Q: The target is the ribonuclease P protein component: MLPAAHRMRRSDQFGQTVRTGVRTGKSTMVVHMTLNPESHDVPLVGFVVSKAVGNAVTRNLVKRRLRALSRAQLPTFPTGSHVVVRALPQAARSDFGQLELDFAACLRRNQRLLHQ

The starting minibinder is: MRKLSREELETLRSLYRQYKRTGDKDDFDLFREFLALFVFGGIVDDDFDFDRFDFDREELDRFFLEVIRENQ

In silico complex, binder last:
């Protein structure tokens, strides 16, 4: 479960992250990320899971898995970061291990891009 | 409806340009999702419906032109 303090809830935060952030795509998801190095706010994570992924049951499963993955990786997120995780249709047809590999790869590449 | 902020409009224009440039379904879906987010959003909770605009491409293009006209 992702703690409420780390949940991105404002539409402008989602928009800014997607418009200005670095992005990495894998078969199951696209991850957008910004970093404000002057901010000391806790990391925020937002999720976009639409009908492109499937029906309500499927979307809820994918959301739960992405929240669990984000919780597990949360200690690696820089202070002042905003992360938006957008599920692709393949997320519904992939097991948790594949989602975990894709998420970790997206985060690793995005963090590398942000440090350039 | 719809007083979108300057930043929201800039974001939508950027996503729209990408969608039109590529024709990719993922870019179309991203634009459609964020259009719903900005028109109906504010606070995004677990129940937020990113699919509020169940439009095809032609319908979405026409609607976005109206959004631009109404927001300058």
């Amino acid at each position: 479960m992702l703690p409420a303090a780390h949940r991105m809830r404002r539409s402008d935060q989602f928009g800014q992250t997607v418009r200005t952030g670095v992005r990495t795509g894998k078969s199951t998801m696209v991850v957008h990320m910004t970093l404000n190095p002057e901010s000391h706010d806790v990391p925020l994570v937002g999720f976009v899971v639409s009908k492109a992924v499937g029906n309500a049951v499927t979307r809820n499963l994918v959301k739960r898995r992405l929240r669990a993955l984000s919780r597990a990786q949360l200690p690696t997120f820089p202070t002042g970061s905003h992360v938006v995780v957008r599920a692709l249709p393949q997320a519904a047809r992939s097991d948790f291990g594949q989602l975990e590999l894709d998420f970790a790869a997206c985060l690793r590449r995005n963090q590398r891009l942000l440090h350039q | 409806m719809r007083k979108l902020s300057r930043e929201e409009l800039e974001t939508l224009r950027s996503l729209y340009r990408q969608y039109k440039r590529t024709g990719d379904k993922d870019d179309f879906d991203l634009f459609r999702e964020f259009l719903a987010l900005f028109v109906f959003g504010g606070i995004v909770d677990d129940d937020f419906d990113f699919d509020r605009f169940d439009f095809d491409r032609e319908e979405l293009d026409r609607f976005f032109l109206e959004v631009i006209r109404e927001n300058q």

All structures and binding changes here are computed predictions, not laboratory measurements.

Imagine a binder that differs only by L30→Y and F34→H. How does its affinity compare?

A: Its predicted affinity is far lower. In the parent's second helix, L30 rests against target R86, and F34 nestles among target F14, G15, V18 and V48. The variant has no reliable placement. Polar histidine may suit that hydrophobic patch poorly, though either substitution could be responsible.

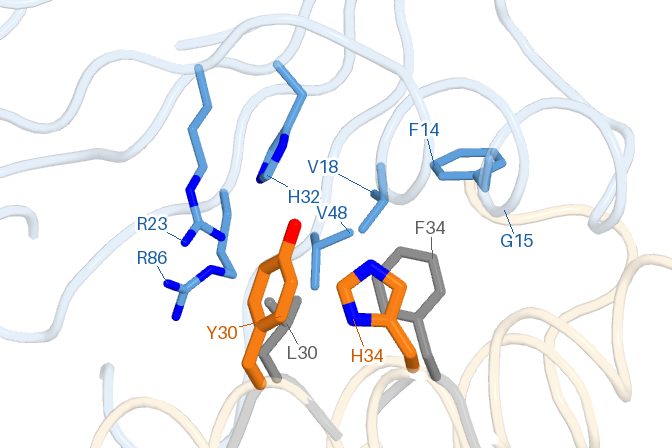
F34→H and L30→Y near target F14, V18, V48 and R86, with old side chains gray, new ones orange and target residues blue. Only one of the repeated predictions is pictured each time, with dashes for its possible hydrogen bonds; a bond that most other predictions lack is treated as absent in the text.

Q: Do R32→N and F38→T push affinity up or down?

A: Sharply down, by the prediction. N32 removes a positive charge near target K51, which ought to help, but T38 gives up the ring's packing against target S11 and G15. Neither new residue makes a steady contact, and the lost ring is the likelier cause.

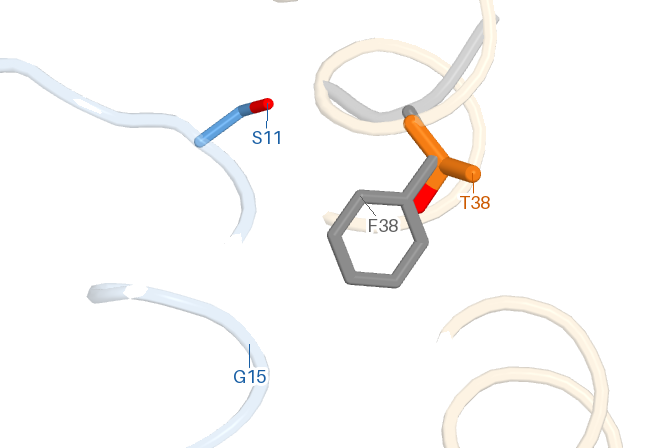
F38→T beside target S11 and G15.

Q: E7→K with L37→E: gain, loss or wash?

A: A large predicted loss, leaving the binding mode uncertain. Binder E7 only grazes target R19, whereas L37 sits against target S11 and F14. Burying a carboxylate there is plausibly the greater cost.

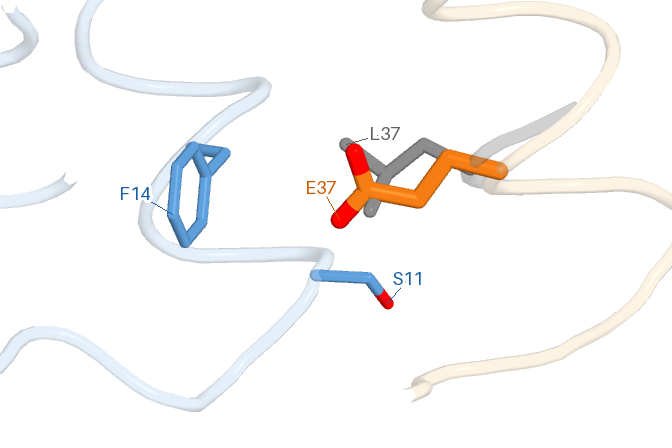
L37→E, overlaid on the parent's pose, beside target S11 and F14.

Q: How would a version with L30→E and R32→D compare?

A: It is predicted to bind far more weakly, with no dependable pose. Acids look complementary to target R86 and K51, which neighbor these positions. However, leucine's nonpolar contact with R86 may matter more than extra charge on an already acidic binder.

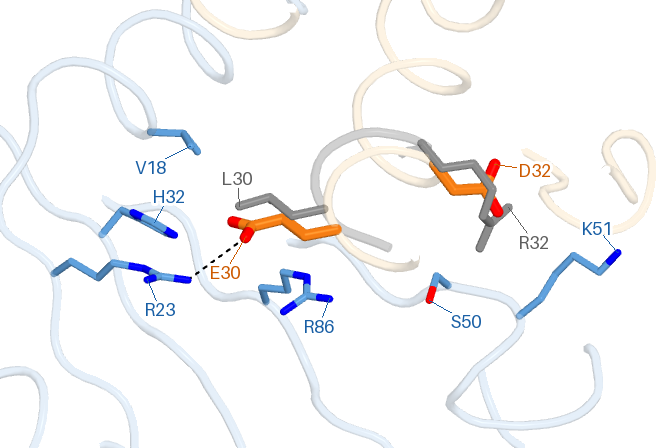
L30→E and R32→D with target R23, K51 and R86 among their neighbors.

Q: Which way does F34→V alone move affinity?

A: Down, in the model. Valine only brushes target V18, where the ring also reaches F14, G15 and V48. Binder L15 and L30 now lean on target V18, but apparently cannot replace a large side chain filling that patch.

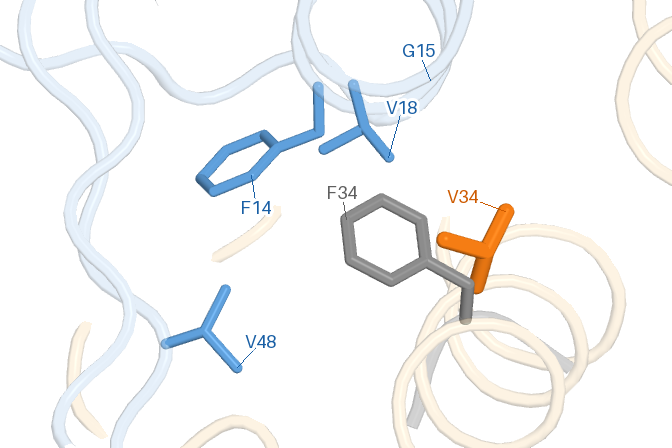
F34→V among target F14, G15, V18 and V48.

Q: Is L37→F a gain, a loss or a wash?

A: A large computed loss. Leucine fits against target S11 and F14, while the phenylalanine variant cannot be placed with confidence. Both residues are hydrophobic, so size or shape probably matters here.

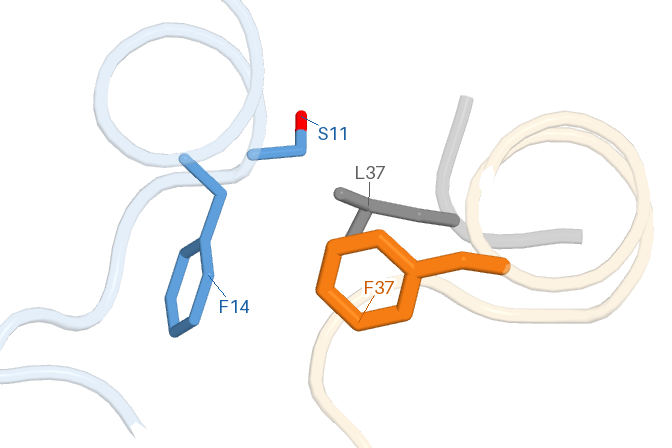
L37→F next to target S11 and F14.

Q: Suppose the first helix carries T11→R and L15→P. How does it compare?

A: Expected affinity is much lower, and the pose is unresolved. The parent's T11 hydrogen-bonds to target R19 and lies against it, while L15 skims target V18. Arginine could repel R19 and proline could break the helix, but this trial cannot separate the two.

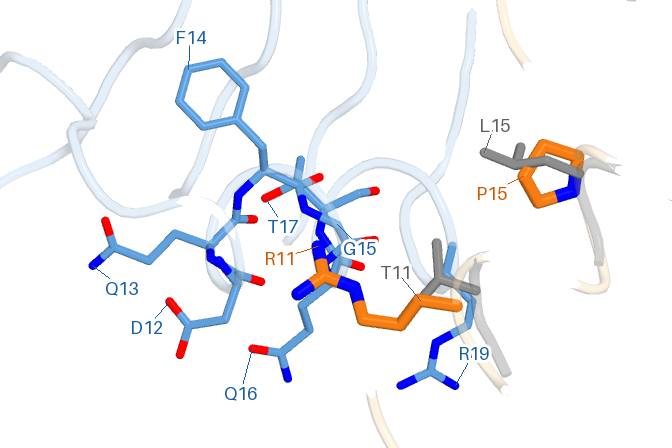
T11→R and L15→P, overlaid on the parent's pose, near target G15, Q16 and R19.

Q: Does E8→K send affinity up or down?

A: Strongly up, by the prediction, so this becomes the parent. E8, in the first helix, hardly reaches target S11. Lysine hydrogen-bonds to it and packs against both S11 and D12, and a positive charge probably suits that aspartate better. In the binder's loop, backbone bonding to target S11 shifts from G42 to G41.

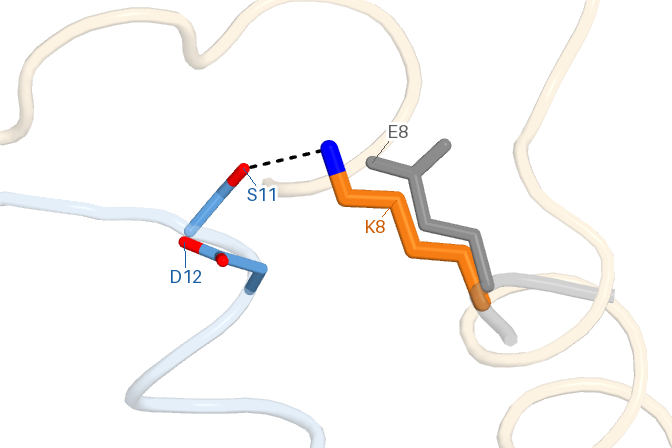
E8→K beside target S11 and D12.

Q: A quick check on I43→E: gain, loss or wash?

A: A predicted loss. This loop residue goes from grazing target R9 to resting on it, and binder E10 gains a salt bridge to target R19. Those contacts do not explain the decline.

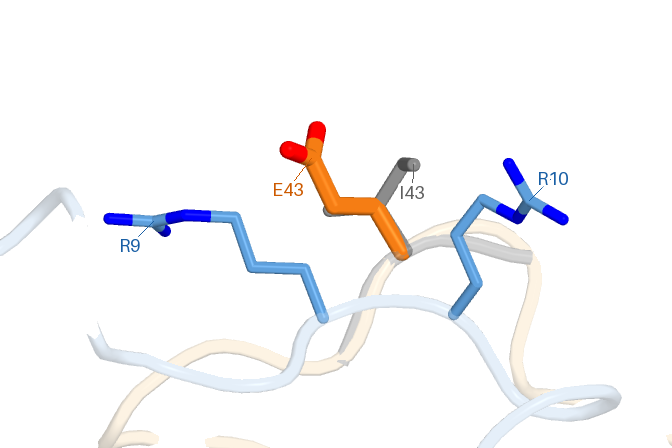
I43→E near target R9 and R10.

Q: Picture the parent with T11→V and E33→Q. How does affinity compare?

A: It is modelled as comparable, and the parent stays. V11 loses the hydrogen bond to target R19 but packs against R19 and G15. Q33 gives up a salt bridge to target R86 and a hydrogen bond to S50, only skimming V48 and S50. Those polar links seem dispensable, or else offset by new packing.

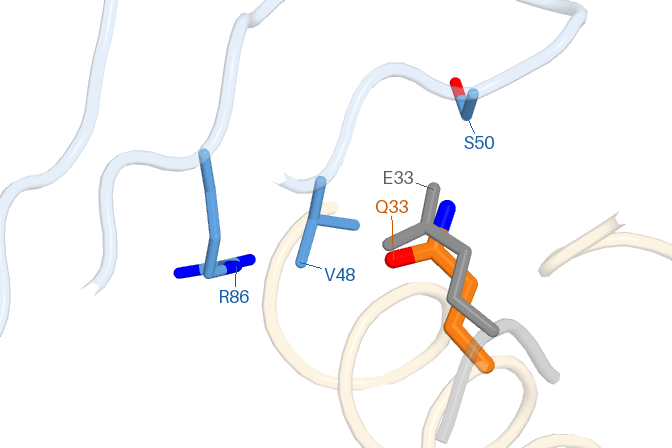
E33→Q with target V48, S50 and R86.

Q: Up or down for G42→T?

A: Far down in the prediction, with no trustworthy pose. This loop glycine lightly touches target R9, R10 and S11. It may allow a backbone shape that branched threonine resists.

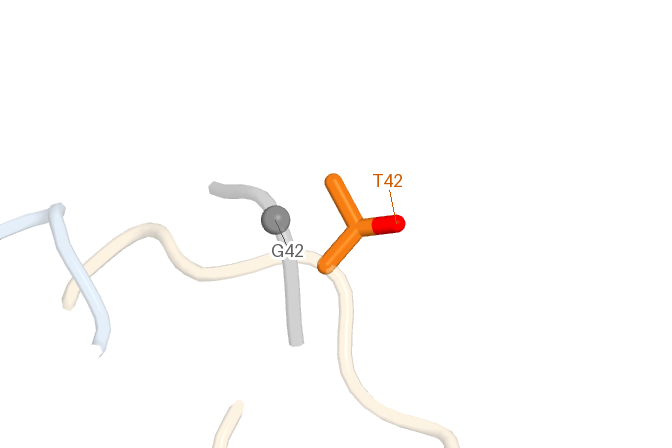
G42→T, overlaid on the parent's pose, with no target residue near enough to draw.

Q: And G42→Q: gain, loss or wash?

A: Another large predicted loss, although Q42 makes a backbone-to-backbone hydrogen bond with target S11. Elsewhere, binder E33 loses its packing on target V48, and D49 replaces D54 as partner to target K51. Together, the two trials suggest that the loop needs glycine's flexibility or small size.

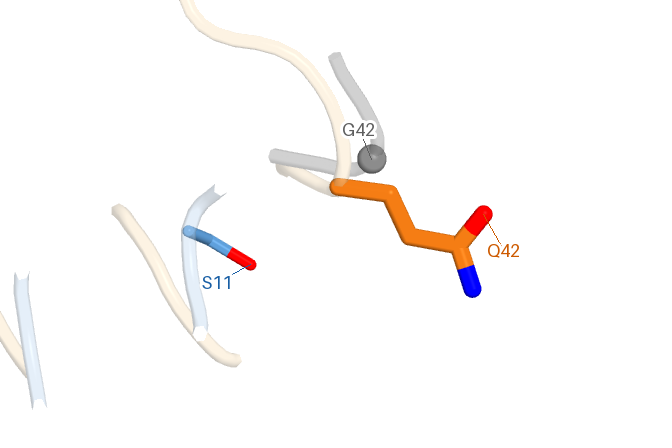
G42→Q beside target S11.

Q: How does a version with E7→D and D26→E compare?

A: Its computed affinity is lower. D7 remains peripheral, just reaching target Q16 and R19. E26 keeps the salt bridge and backbone hydrogen bond to target R86 and adds packing on L88, so the contacts offer no clear reason.

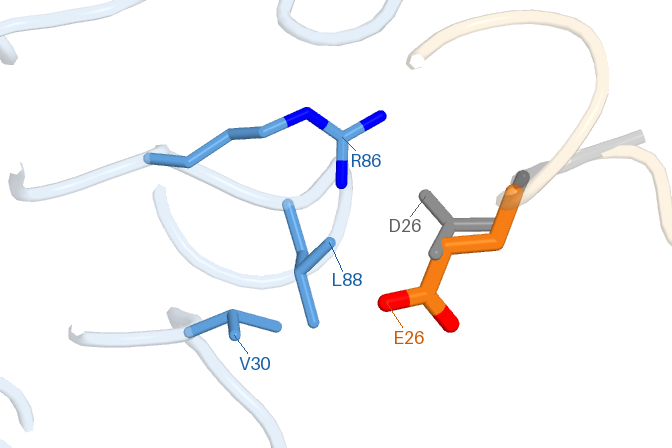
D26→E near target V30, R86 and L88.

Q: Do S14→F and I43→E together raise or lower affinity?

A: Neither, the prediction suggests, so the parent is kept. The new phenylalanine lies against target R19, where serine has no steady contact, and E43 again rests on target R9. Since I43→E alone is unfavorable, S14→F may be compensating.

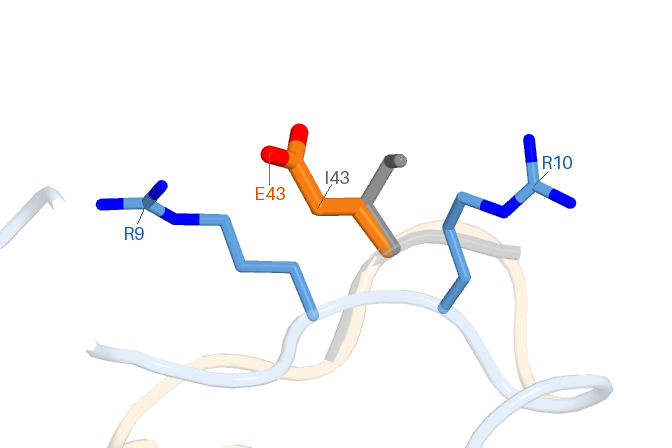
I43→E alongside target R9 and R10.

Q: Q18→R with E33→Q: gain, loss or wash?

A: A predicted gain, and both pass into the new parent. Binder Q18 has no steady contact, but arginine lies against target R23 despite their like charges. Q33 again gives up its links to target S50 and R86, while binder E10, T11 and L15 gain contacts with target R19, G15 and V18, respectively. A better seated first helix may explain the gain, though neither substitution is tested alone.

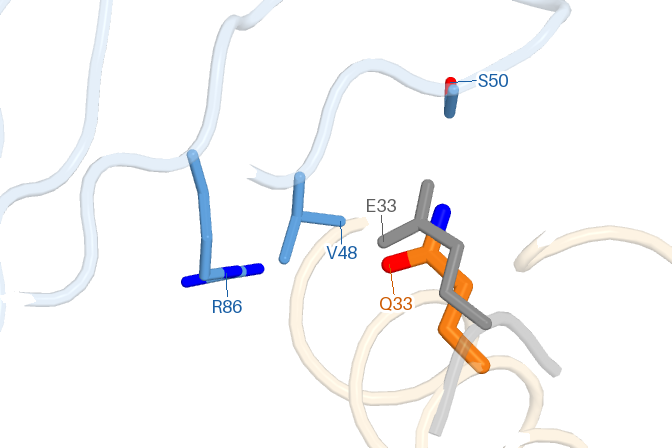
E33→Q near target V48, S50 and R86.

Q: Imagine that parent with L30→R and F50→I. How does it fare?

A: Predicted affinity is far lower, and no clear binding mode emerges. The parent's L30 contacts target R86, which arginine could repel. Its loop residue F50 covers target V48, which isoleucine may reach less well.

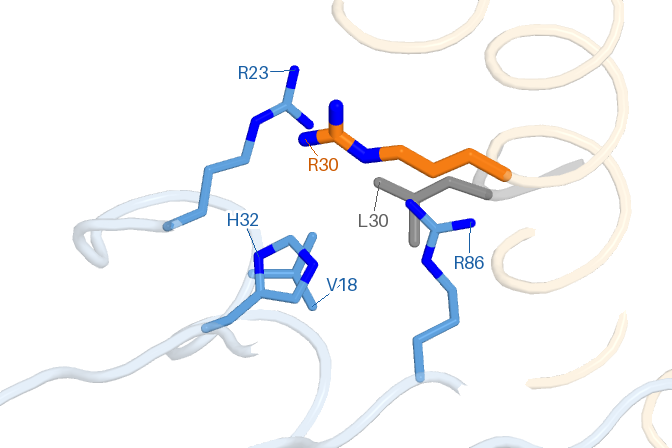
L30→R among target V18, R23, H32 and R86.

Q: Which direction do E10→Y and F38→S take affinity?

A: Steeply down, in the model. Y10 keeps the packing against target R19 but loses the salt bridge, and S38 loses the ring's contact with target S11 and G15. This echoes the trial containing F38→T, although neither isolates position 38.

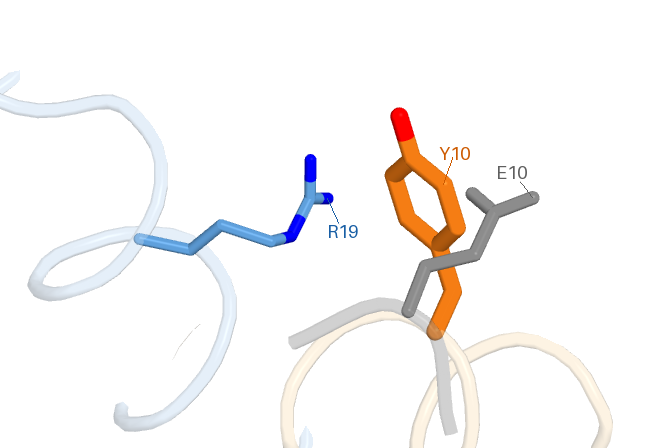
E10→Y beside target R19.

Q: Which design is best overall?

A: The one carrying E8→K, Q18→R and E33→Q, predicted to bind far better than the start and with a confidently modelled interface: MRKLSREKLETLRSLYRRYKRTGDKDDFDLFRQFLALFVFGGIVDDDFDFDRFDFDREELDRFFLEVIRENQ

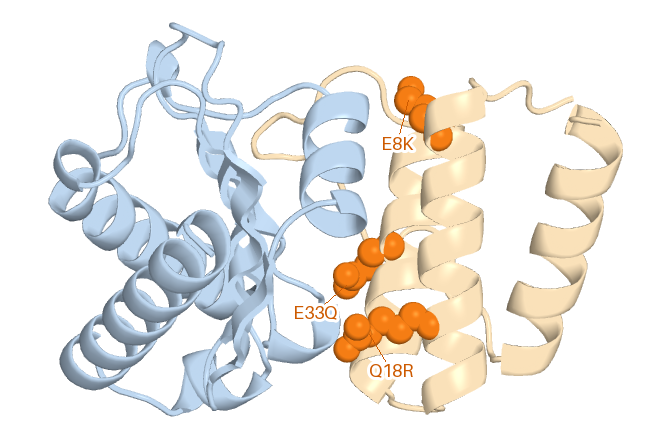
The final complex, with the target pale blue, the binder pale orange and the side chains from E8→K, Q18→R and E33→Q as orange spheres.

Q: What does this target want from a binder?

A: The predictions favor a closely fitted hydrophobic center, with binder F34, L37 and F38 covering target S11, F14, G15 and V18. Single substitutions support a large ring at 34 and leucine at 37. The case for F38, and for the flanking L30 and F50, rests on paired substitutions.

Around that center, they favor well-placed charges, most clearly lysine at 8 beside target S11 and D12. Arginine at 18 is favored together with glutamine at 33. In the best model, binder E10, D26, D27, D46 and D49 pair with target R19, R86, R23, R67 and K51, respectively, while the backbones of G42 and V44 bond to target S11 and R9.

The predictions argue against shrinking the central side chains or making them polar, enlarging L37, replacing G42 and, less certainly, putting proline in the first helix. They also discourage adding acids, as at 43 or at 30 and 32 together, merely because a basic target residue is nearby.